Minibinder recognition of a DUF3297 family protein

The target was a DUF3297 family protein from Methylophaga sp., or possibly one domain of it. Its site comprised a helix bearing Ala25, Phe28 and Glu29, loops around Ile16 to Lys19, Asn31 and Arg65 to Pro68, and strand residues including Ile32 and Asp45. All structures and binding effects described here were computed, and none was measured.

Target sequence: MNDTTSLPVLPDRLSIDPKSPHHIAEIFEHNIGIRVNGKERNDVDEYCISEGWVKIASLKAVDRRGQPLMMKIKGTIEAYYL

Starting binder: SEDEEELEELFEEMMRGIPEYYRRYQERRFFLALRQLRRRLPRERRRRFREFLEDQRERDEEVMENKKGDIEARMQLLEDFIERLEEFLAQ

Predicted structure:
Amino acid sequence: MNDTTSLPVLPDRLSIDPKSPHHIAEIFEHNIGIRVNGKERNDVDEYCISEGWVKIASLKAVDRRGQPLMMKIKGTIEAYYL
Amino acid sequence: SEDEEELEELFEEMMRGIPEYYRRYQERRFFLALRQLRRRLPRERRRRFREFLEDQRERDEEVMENKKGDIEARMQLLEDFIERLEEFLAQ
């Protein structure tokens, strides 16, 4: 595909959490996809390709403050624009 | 309730046109907050919640009137809303 747009380069580590130092707001103006071990996931809050993990929020478990517990899943990570 | 309905209407308005990946993230947070609101909004805090809603309405109107085509501003409005709602519920 010929990428002639000004899409930001997807980094090695990216978080959707605006409070994270790994958050890049411009990227989220676009839609991205993330695969873990070849399987697409739509619930990833943060990824790191070089370290081989993603973080997802639990839908049922919360911490003491009522925030979703974060789970780390290890694997081969791919990120791409949709 | 009327206040819950207004909250949901504001959320839906702010979500229009937001890229889906960001929208899914904020929807998850909103539903968790809404569930907490239904369980933990005692009567003595209803006035403060109405004030929260009124303030949010003003913020929404400013952005939608002046920055409707600015996706970054609209995404920030949505994040600020959810963050403020979560903070309100945490008090």

The 91-residue binder faced this site with its second and fourth helices and the loop before helix 2. Each candidate carried one or two binder mutations and was compared with the current lead, initially the starting design.

1. E72I replaced a helix 4 glutamate that lay close to the like-charged Glu29 of the target. The candidate was expected to be a much stronger binder and became the current lead. Ile72 packed against target Ala25 and Glu29, while binder Pro19, Tyr22 and Tyr25 gained contacts with target Phe28, Pro18 and Asp17, respectively. Relief of charge repulsion was the likely cause, perhaps helped by the new packing.

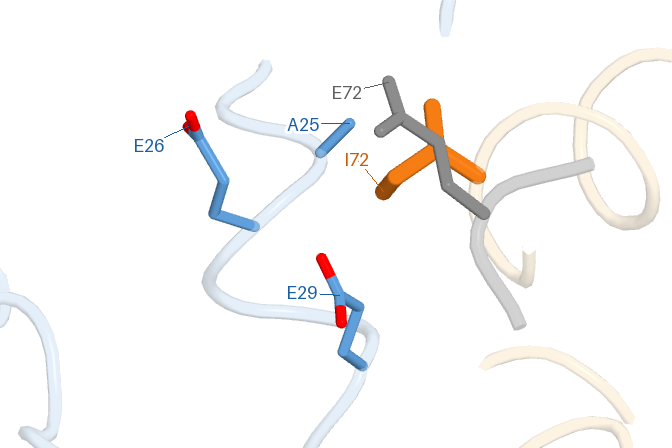
E72I beside target Ala25, Glu26 and Glu29, with the old side chain in gray, the new one in orange and target residues in blue. Each close-up shows one of several predicted models, with close polar atoms joined by dashes; the discussion ignores those that don't recur across predictions.

2. Y21K+I71R altered both contact helices. Binder Tyr21 had rested against target Ile16, Phe28 and Ile32 and made hydrogen bonds to Asn31 and the Val44 backbone; binder Ile71 had touched target Glu29. The pair was predicted to be severely damaging and was discarded. No reliable binding arrangement emerged. A charge beside the target's nonpolar side chains may have been costly, but the two effects could not be separated.

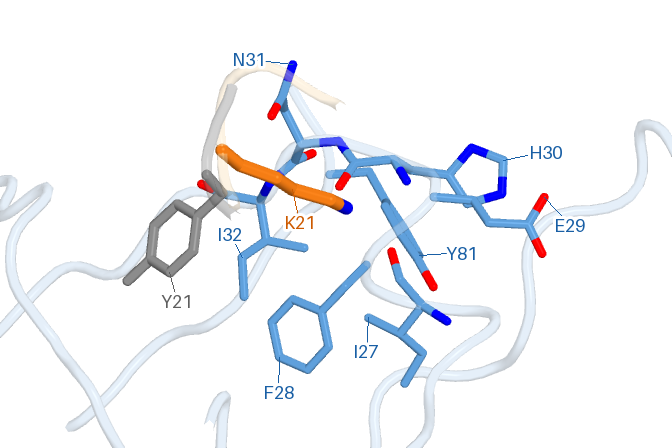
Y21K, overlaid on the earlier design's pose, near target Phe28, Asn31 and Ile32.

3. E83D shortened a helix 4 side chain that lay against target Lys19 and formed a salt bridge with it. The mutation was predicted to be tolerated, and the lead was unchanged. Asp83 kept the bridge and binder Glu79 formed another to the same lysine, although binder Arg29 also approached that positive charge. The exact reach of residue 83 appeared to matter little.

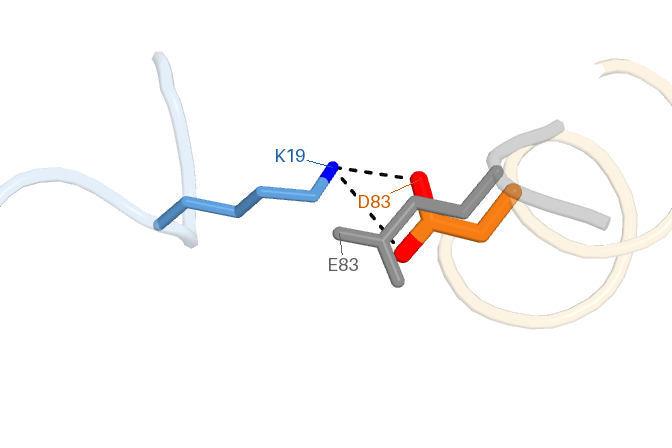
E83D beside target Lys19.

4. Y21T+Y25K removed two aromatic rings from helix 2. Binder Tyr21 had covered target Ile16, Phe28 and Ile32, and binder Tyr25 had lain across target Ile16, Asp17, Pro18 and Asp45. By the score, this candidate was far inferior, and it was dropped. Its position on the target could not be modelled with confidence. Losing both rings plausibly stripped too much cover from target Ile16, though neither loss was tested alone.

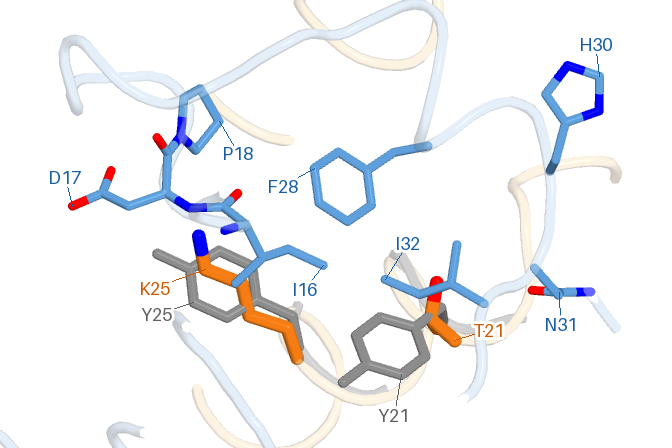
Y21T+Y25K, overlaid on the earlier design's pose, near target Ile16, Pro18, Phe28 and Ile32.

5. E79H changed a helix 4 glutamate that touched target Pro18 and sat near the negative charge of target Asp17. Affinity was expected to stay about the same, so Glu79 was retained. His79 still met Pro18 and avoided the repulsion, while binder Glu83 lost its packing on target Lys19. Either this repulsion was mild or small gains and losses cancelled.

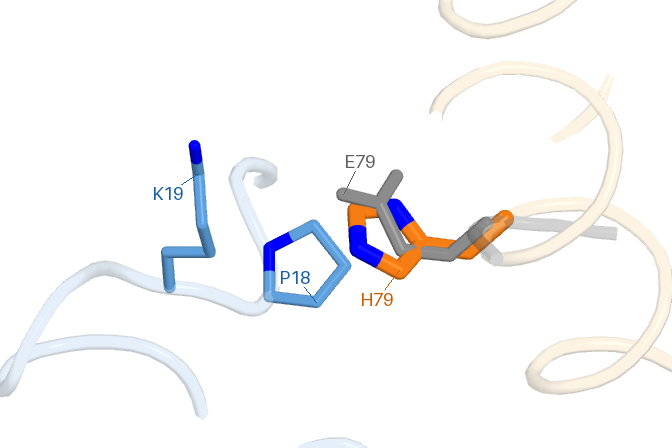
E79H beside target Pro18 and Lys19.

6. E83R reversed the charge of the binder glutamate paired with target Lys19. The candidate was comparable by the score and did not displace the lead. Arg83 only grazed the lysine, and binder Tyr22 and Tyr25 lost contacts with target Pro18 and Asp17. The salt bridge was thus apparently dispensable, as exposed ion pairs competing with water often are.

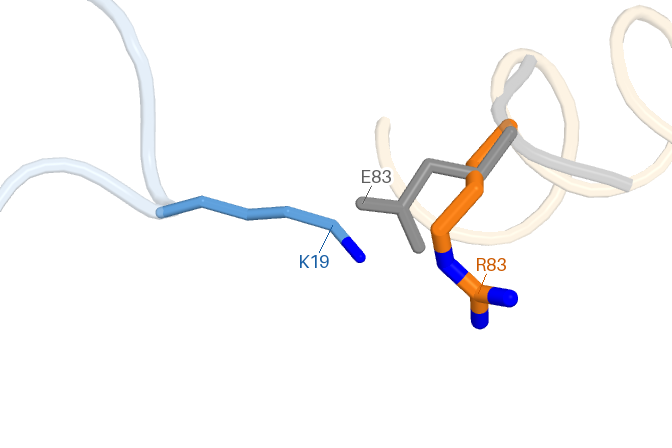
E83R beside target Lys19.

7. P19I+Q36Y replaced the binder's loop proline, which sat against target Phe28 and Glu29, and a helix 2 glutamine that just brushed target Gly66. The combination was expected to reduce affinity sharply and was not kept. The model gave no dependable placement. Proline restricts the backbone and may have positioned the start of helix 2, but a bulky tyrosine at 36 could also have interfered.

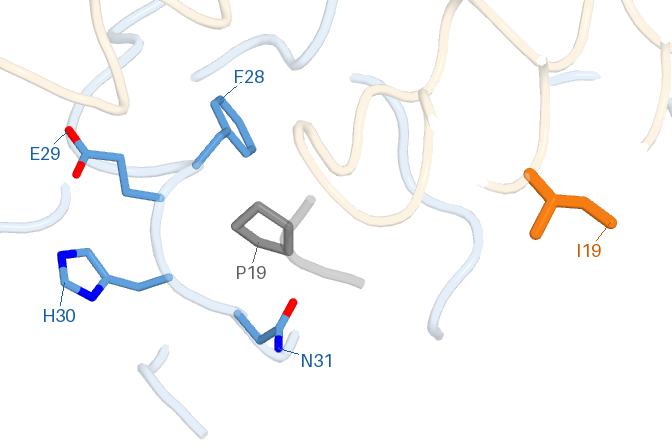
P19I, overlaid on the earlier design's pose, near target Phe28, Glu29 and Asn31.

8. P19Y+Y25M exchanged the same binder proline, next to target Phe28 and Glu29, and the binder tyrosine spanning target Ile16 to Pro18 and Asp45. A much weaker binder was expected, and the lead stood. Again the docking was uncertain. Tyrosine lacks proline's backbone constraint and flexible methionine lacks a flat ring, so either mutation might have loosened the fit.

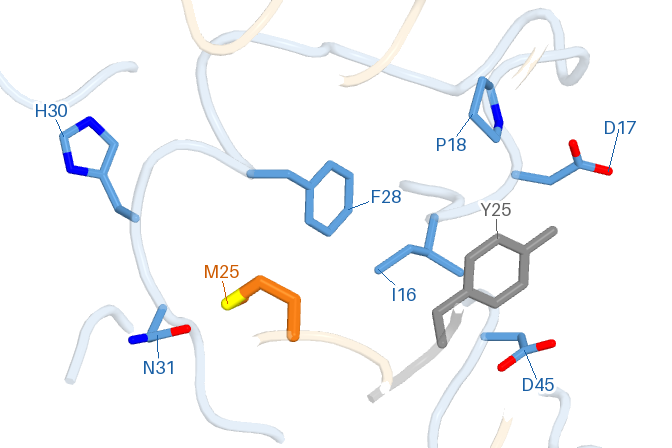
Y25M, overlaid on the earlier design's pose, near target Ile16, Asp17, Pro18 and Asp45.

9. Y25F+E79L took the hydroxyl from binder Tyr25, which contacted target Ile16 to Pro18 and Asp45, and the charge from binder Glu79, beside target Asp17 and Pro18. Together they were predicted to be highly damaging and were rejected. Phe25 kept the loop contacts but no longer reached Asp45, and Leu79 still touched Pro18. Binder Tyr22 lost target Pro18, and binder Glu83 lost target Lys19. Since histidine had been tolerated at 79, the missing hydroxyl was a reasonable suspect, although leucine was not cleared.

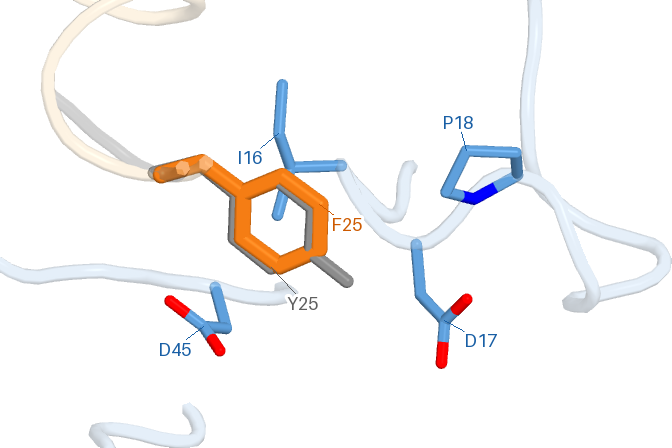
Y25F beside target Ile16, Asp17, Pro18 and Asp45.

10. E86L altered a glutamate late in helix 4 that made only glancing contact with target Gln67. The mutation was predicted to be advantageous and joined E72I in the current lead. Leu86 packed against target Arg65 and Gln67, and binder Arg29 gained packing and a backbone hydrogen bond with Gln67. Leucine probably suited the methylene stems of these long polar side chains, extending the interface enough to outweigh lost contacts at binder Pro19 and Glu83.

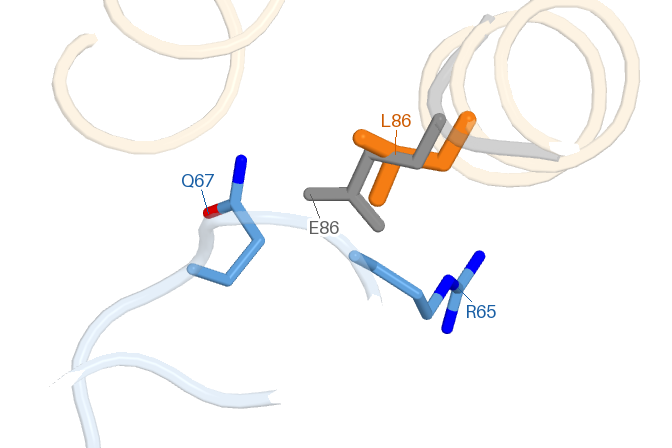
E86L beside target Arg65 and Gln67.

11. Y21N+R48E replaced binder Tyr21, with its packing on target Ile16, Phe28 and Ile32 and its bond to the Val44 backbone, and binder Arg48, a helix 3 residue with no persistent target contact. The pair was expected to enhance affinity, and both mutations were carried forward. Asn21 kept the backbone hydrogen bond to target Asn31, packed against that residue and bonded to the Ile32 backbone. Glu48 remained outside the interface. A short amide able to pair with the target's main chain offered a plausible explanation, but an indirect effect of R48E could not be excluded.

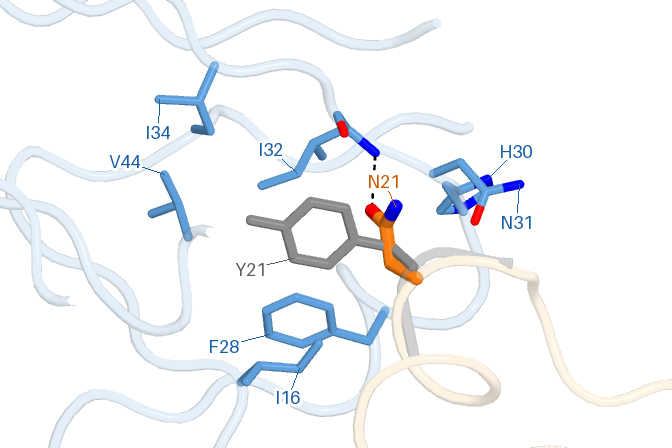
Y21N among target Ile16, Phe28, Asn31, Ile32 and Val44.

12. N21Y+I72E restored two starting residues, replacing binder Asn21, bonded to target Asn31 and Ile32, and binder Ile72, packed on target Ala25 and Glu29. The candidate was inferior by the score and was set aside. Tyr21 regained target Ile16, Ile32 and the Val44 backbone, but Glu72 again faced the charge of target Glu29. That repulsion could have explained the decline by itself, leaving the relative merits of Asn21 and Tyr21 unsettled.

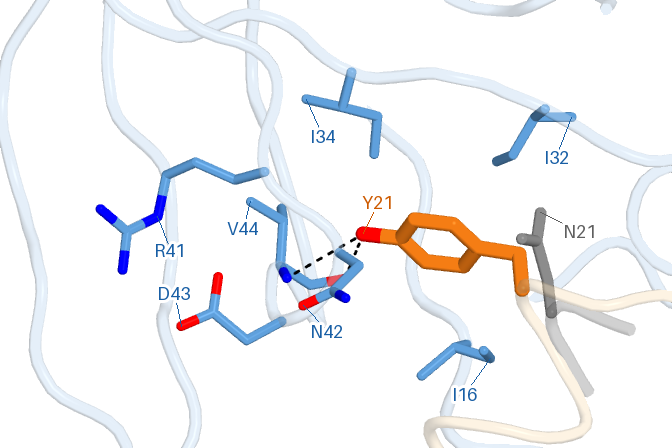
N21Y among target Ile16, Ile32, Asn42 and Val44.

13. Q36M+E79K changed binder Gln36, in light contact with target Arg65 and Gly66, and binder Glu79, beside target Asp17 and Pro18. This candidate was expected to be a far weaker binder and was not adopted. Lys79 formed a salt bridge with Asp17 and kept Pro18, whereas Met36 made no lasting contact. The binder shifted, separating its Tyr25 from target Asp17 and its Arg28 from target Ala57, while forming new contacts elsewhere. The added ion pair may have come at the expense of the overall fit, though the responsible mutation was not identified.

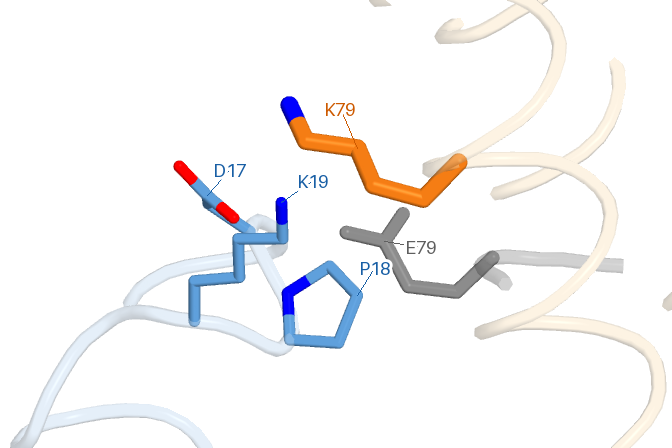
E79K beside target Asp17, Pro18 and Lys19.

14. A90R enlarged an alanine at the end of helix 4 that had no regular contact with the target. The predicted effect was neutral, and the alanine stayed. Arg90 likewise failed to engage the target, which suggested that this position lay beyond the useful interface.

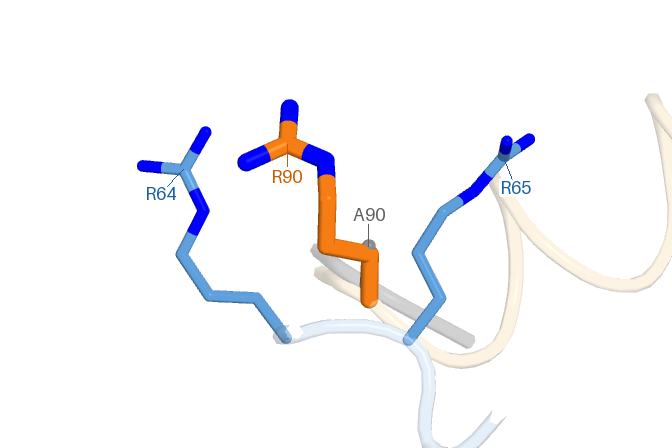
A90R with target Arg64 and Arg65.

15. P19W+E83K replaced binder Pro19, against target Phe28 and Glu29, and binder Glu83, which now touched target Lys19 and formed a salt bridge with target Arg65. A large reduction in affinity was expected, and the pair was discarded. No credible complex was obtained. The earlier tolerance of arginine at 83 pointed toward the loss of proline, although the bridge to Arg65 had formed since that test and might also have mattered.

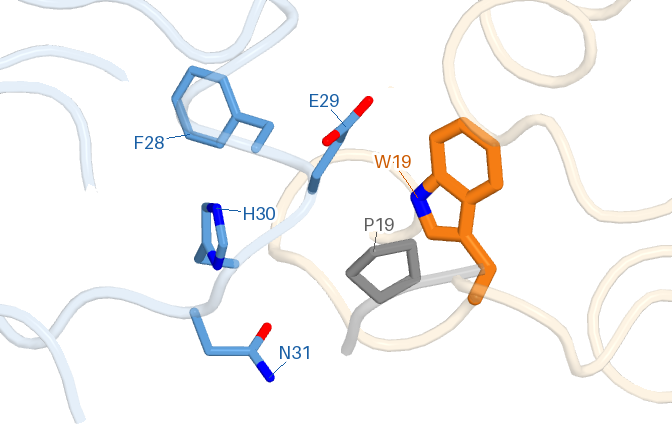
P19W, overlaid on the earlier design's pose, near target Phe28, Glu29 and Asn31.

16. Y25D+I72M substituted binder Tyr25, lying on target Ile16, Asp17 and Asp45, and binder Ile72, lying on target Ala25 and Glu29. The score placed the candidate far below the lead, which was retained. The binding mode was unresolved. Aspartate at 25 would have removed the ring and put a negative charge near two target aspartates, making it a likelier cause than the milder change to methionine.

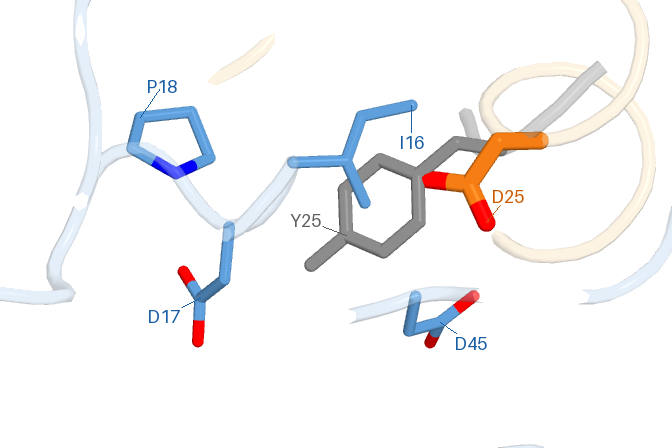
Y25D, overlaid on the earlier design's pose, near target Ile16, Asp17, Pro18 and Asp45.

17. I72R introduced a positive charge where binder Ile72 packed against target Ala25 and Glu29. It was predicted to be tolerated, without real gain, and isoleucine remained. Arg72 gave up Ala25 but lay along target Glu26 and Glu29 and formed a salt bridge with the latter. Binder Ile71 also regained contact with Glu29. The similar standing of such different side chains suggested that the main need at 72 was to avoid a negative charge.

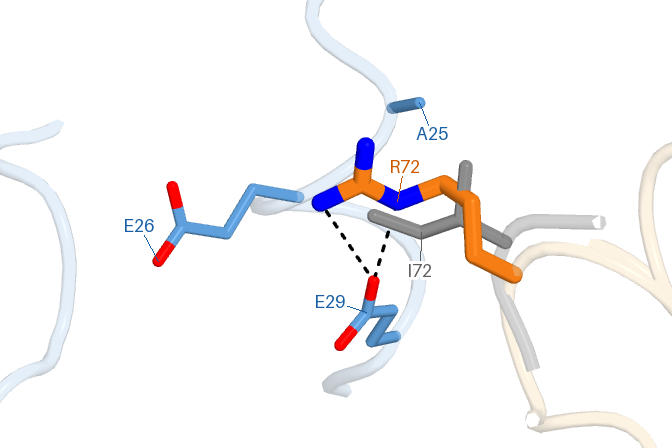
I72R beside target Ala25, Glu26 and Glu29.

18. P19R+I72Y changed two binder residues that shared target Glu29, with Pro19 also touching target Phe28 and Ile72 touching target Ala25. The combination was predicted to be very damaging and was not pursued. It yielded no trustworthy orientation. Every candidate lacking Pro19 had behaved this way, which implicated the proline, although each had a second mutation and Tyr72 might have been too bulky.

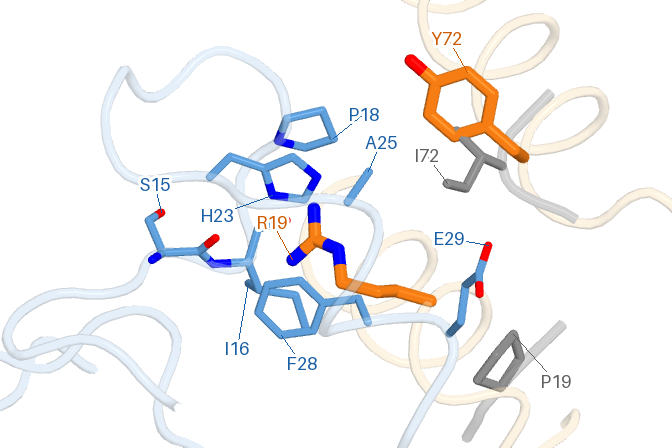
P19R+I72Y, overlaid on the earlier design's pose, near target Ala25, Phe28 and Glu29.

19. Q36R lengthened the binder glutamine that skimmed target Arg65 and Gly66. The candidate was about level with the lead by the score and was not taken up. Arg36 packed against Arg65 and donated a hydrogen bond to its backbone. The cost of ordering a flexible side chain at the rim may have offset these contacts.

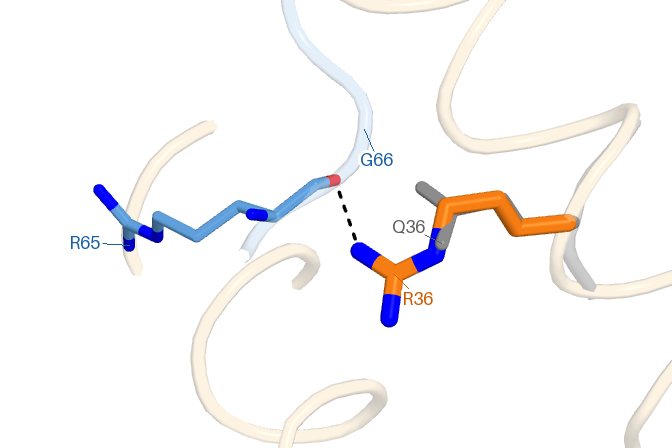
Q36R beside target Arg65 and Gly66.

The best design overall was candidate 11, carrying Y21N+R48E+E72I+E86L. It was expected to be a much stronger binder than the starting design, and its interface was modelled with confidence.

Final binder: SEDEEELEELFEEMMRGIPENYRRYQERRFFLALRQLRRRLPRERRREFREFLEDQRERDEEVMENKKGDIIARMQLLEDFIERLLEFLAQ

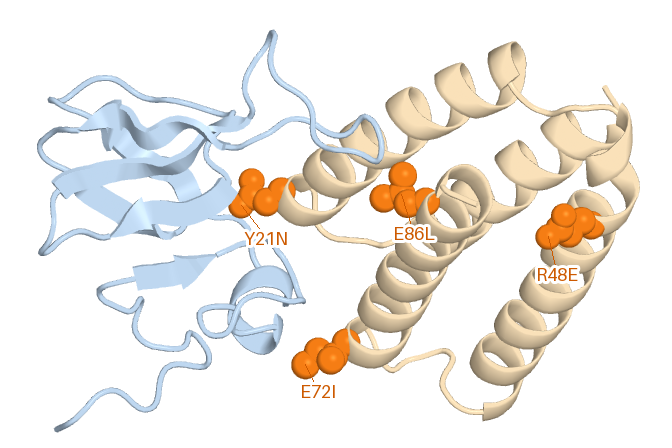
The final complex, with the target in pale blue, the binder in pale orange and side chains that differ from the start as orange spheres.

The predictions favored, most clearly, two helix 4 features: isoleucine or arginine in place of an acid at binder position 72, opposite target Glu29, and leucine at 86 against target Arg65 and Gln67. They also favored keeping binder Pro19 against target Phe28 and Glu29, and binder Tyr25, hydroxyl included, across target Ile16, Asp17 and Asp45. Every replacement of these two fared badly, though always alongside another mutation. At binder position 21, asparagine or tyrosine could hydrogen-bond to the target backbone around Asn31, and the preference for asparagine was tied to R48E. Binder Arg28, paired with target Asp45, and binder Met75, on target Phe28, persisted in the interface but were never varied.

The predictions argued against lysine or threonine at binder position 21 and leucine or lysine at 79, again on the evidence of paired mutations. Single changes at 36, 79, 83 and 90 brought no computed benefit, and an extra salt bridge or hydrogen bond alone was no assurance of higher predicted affinity.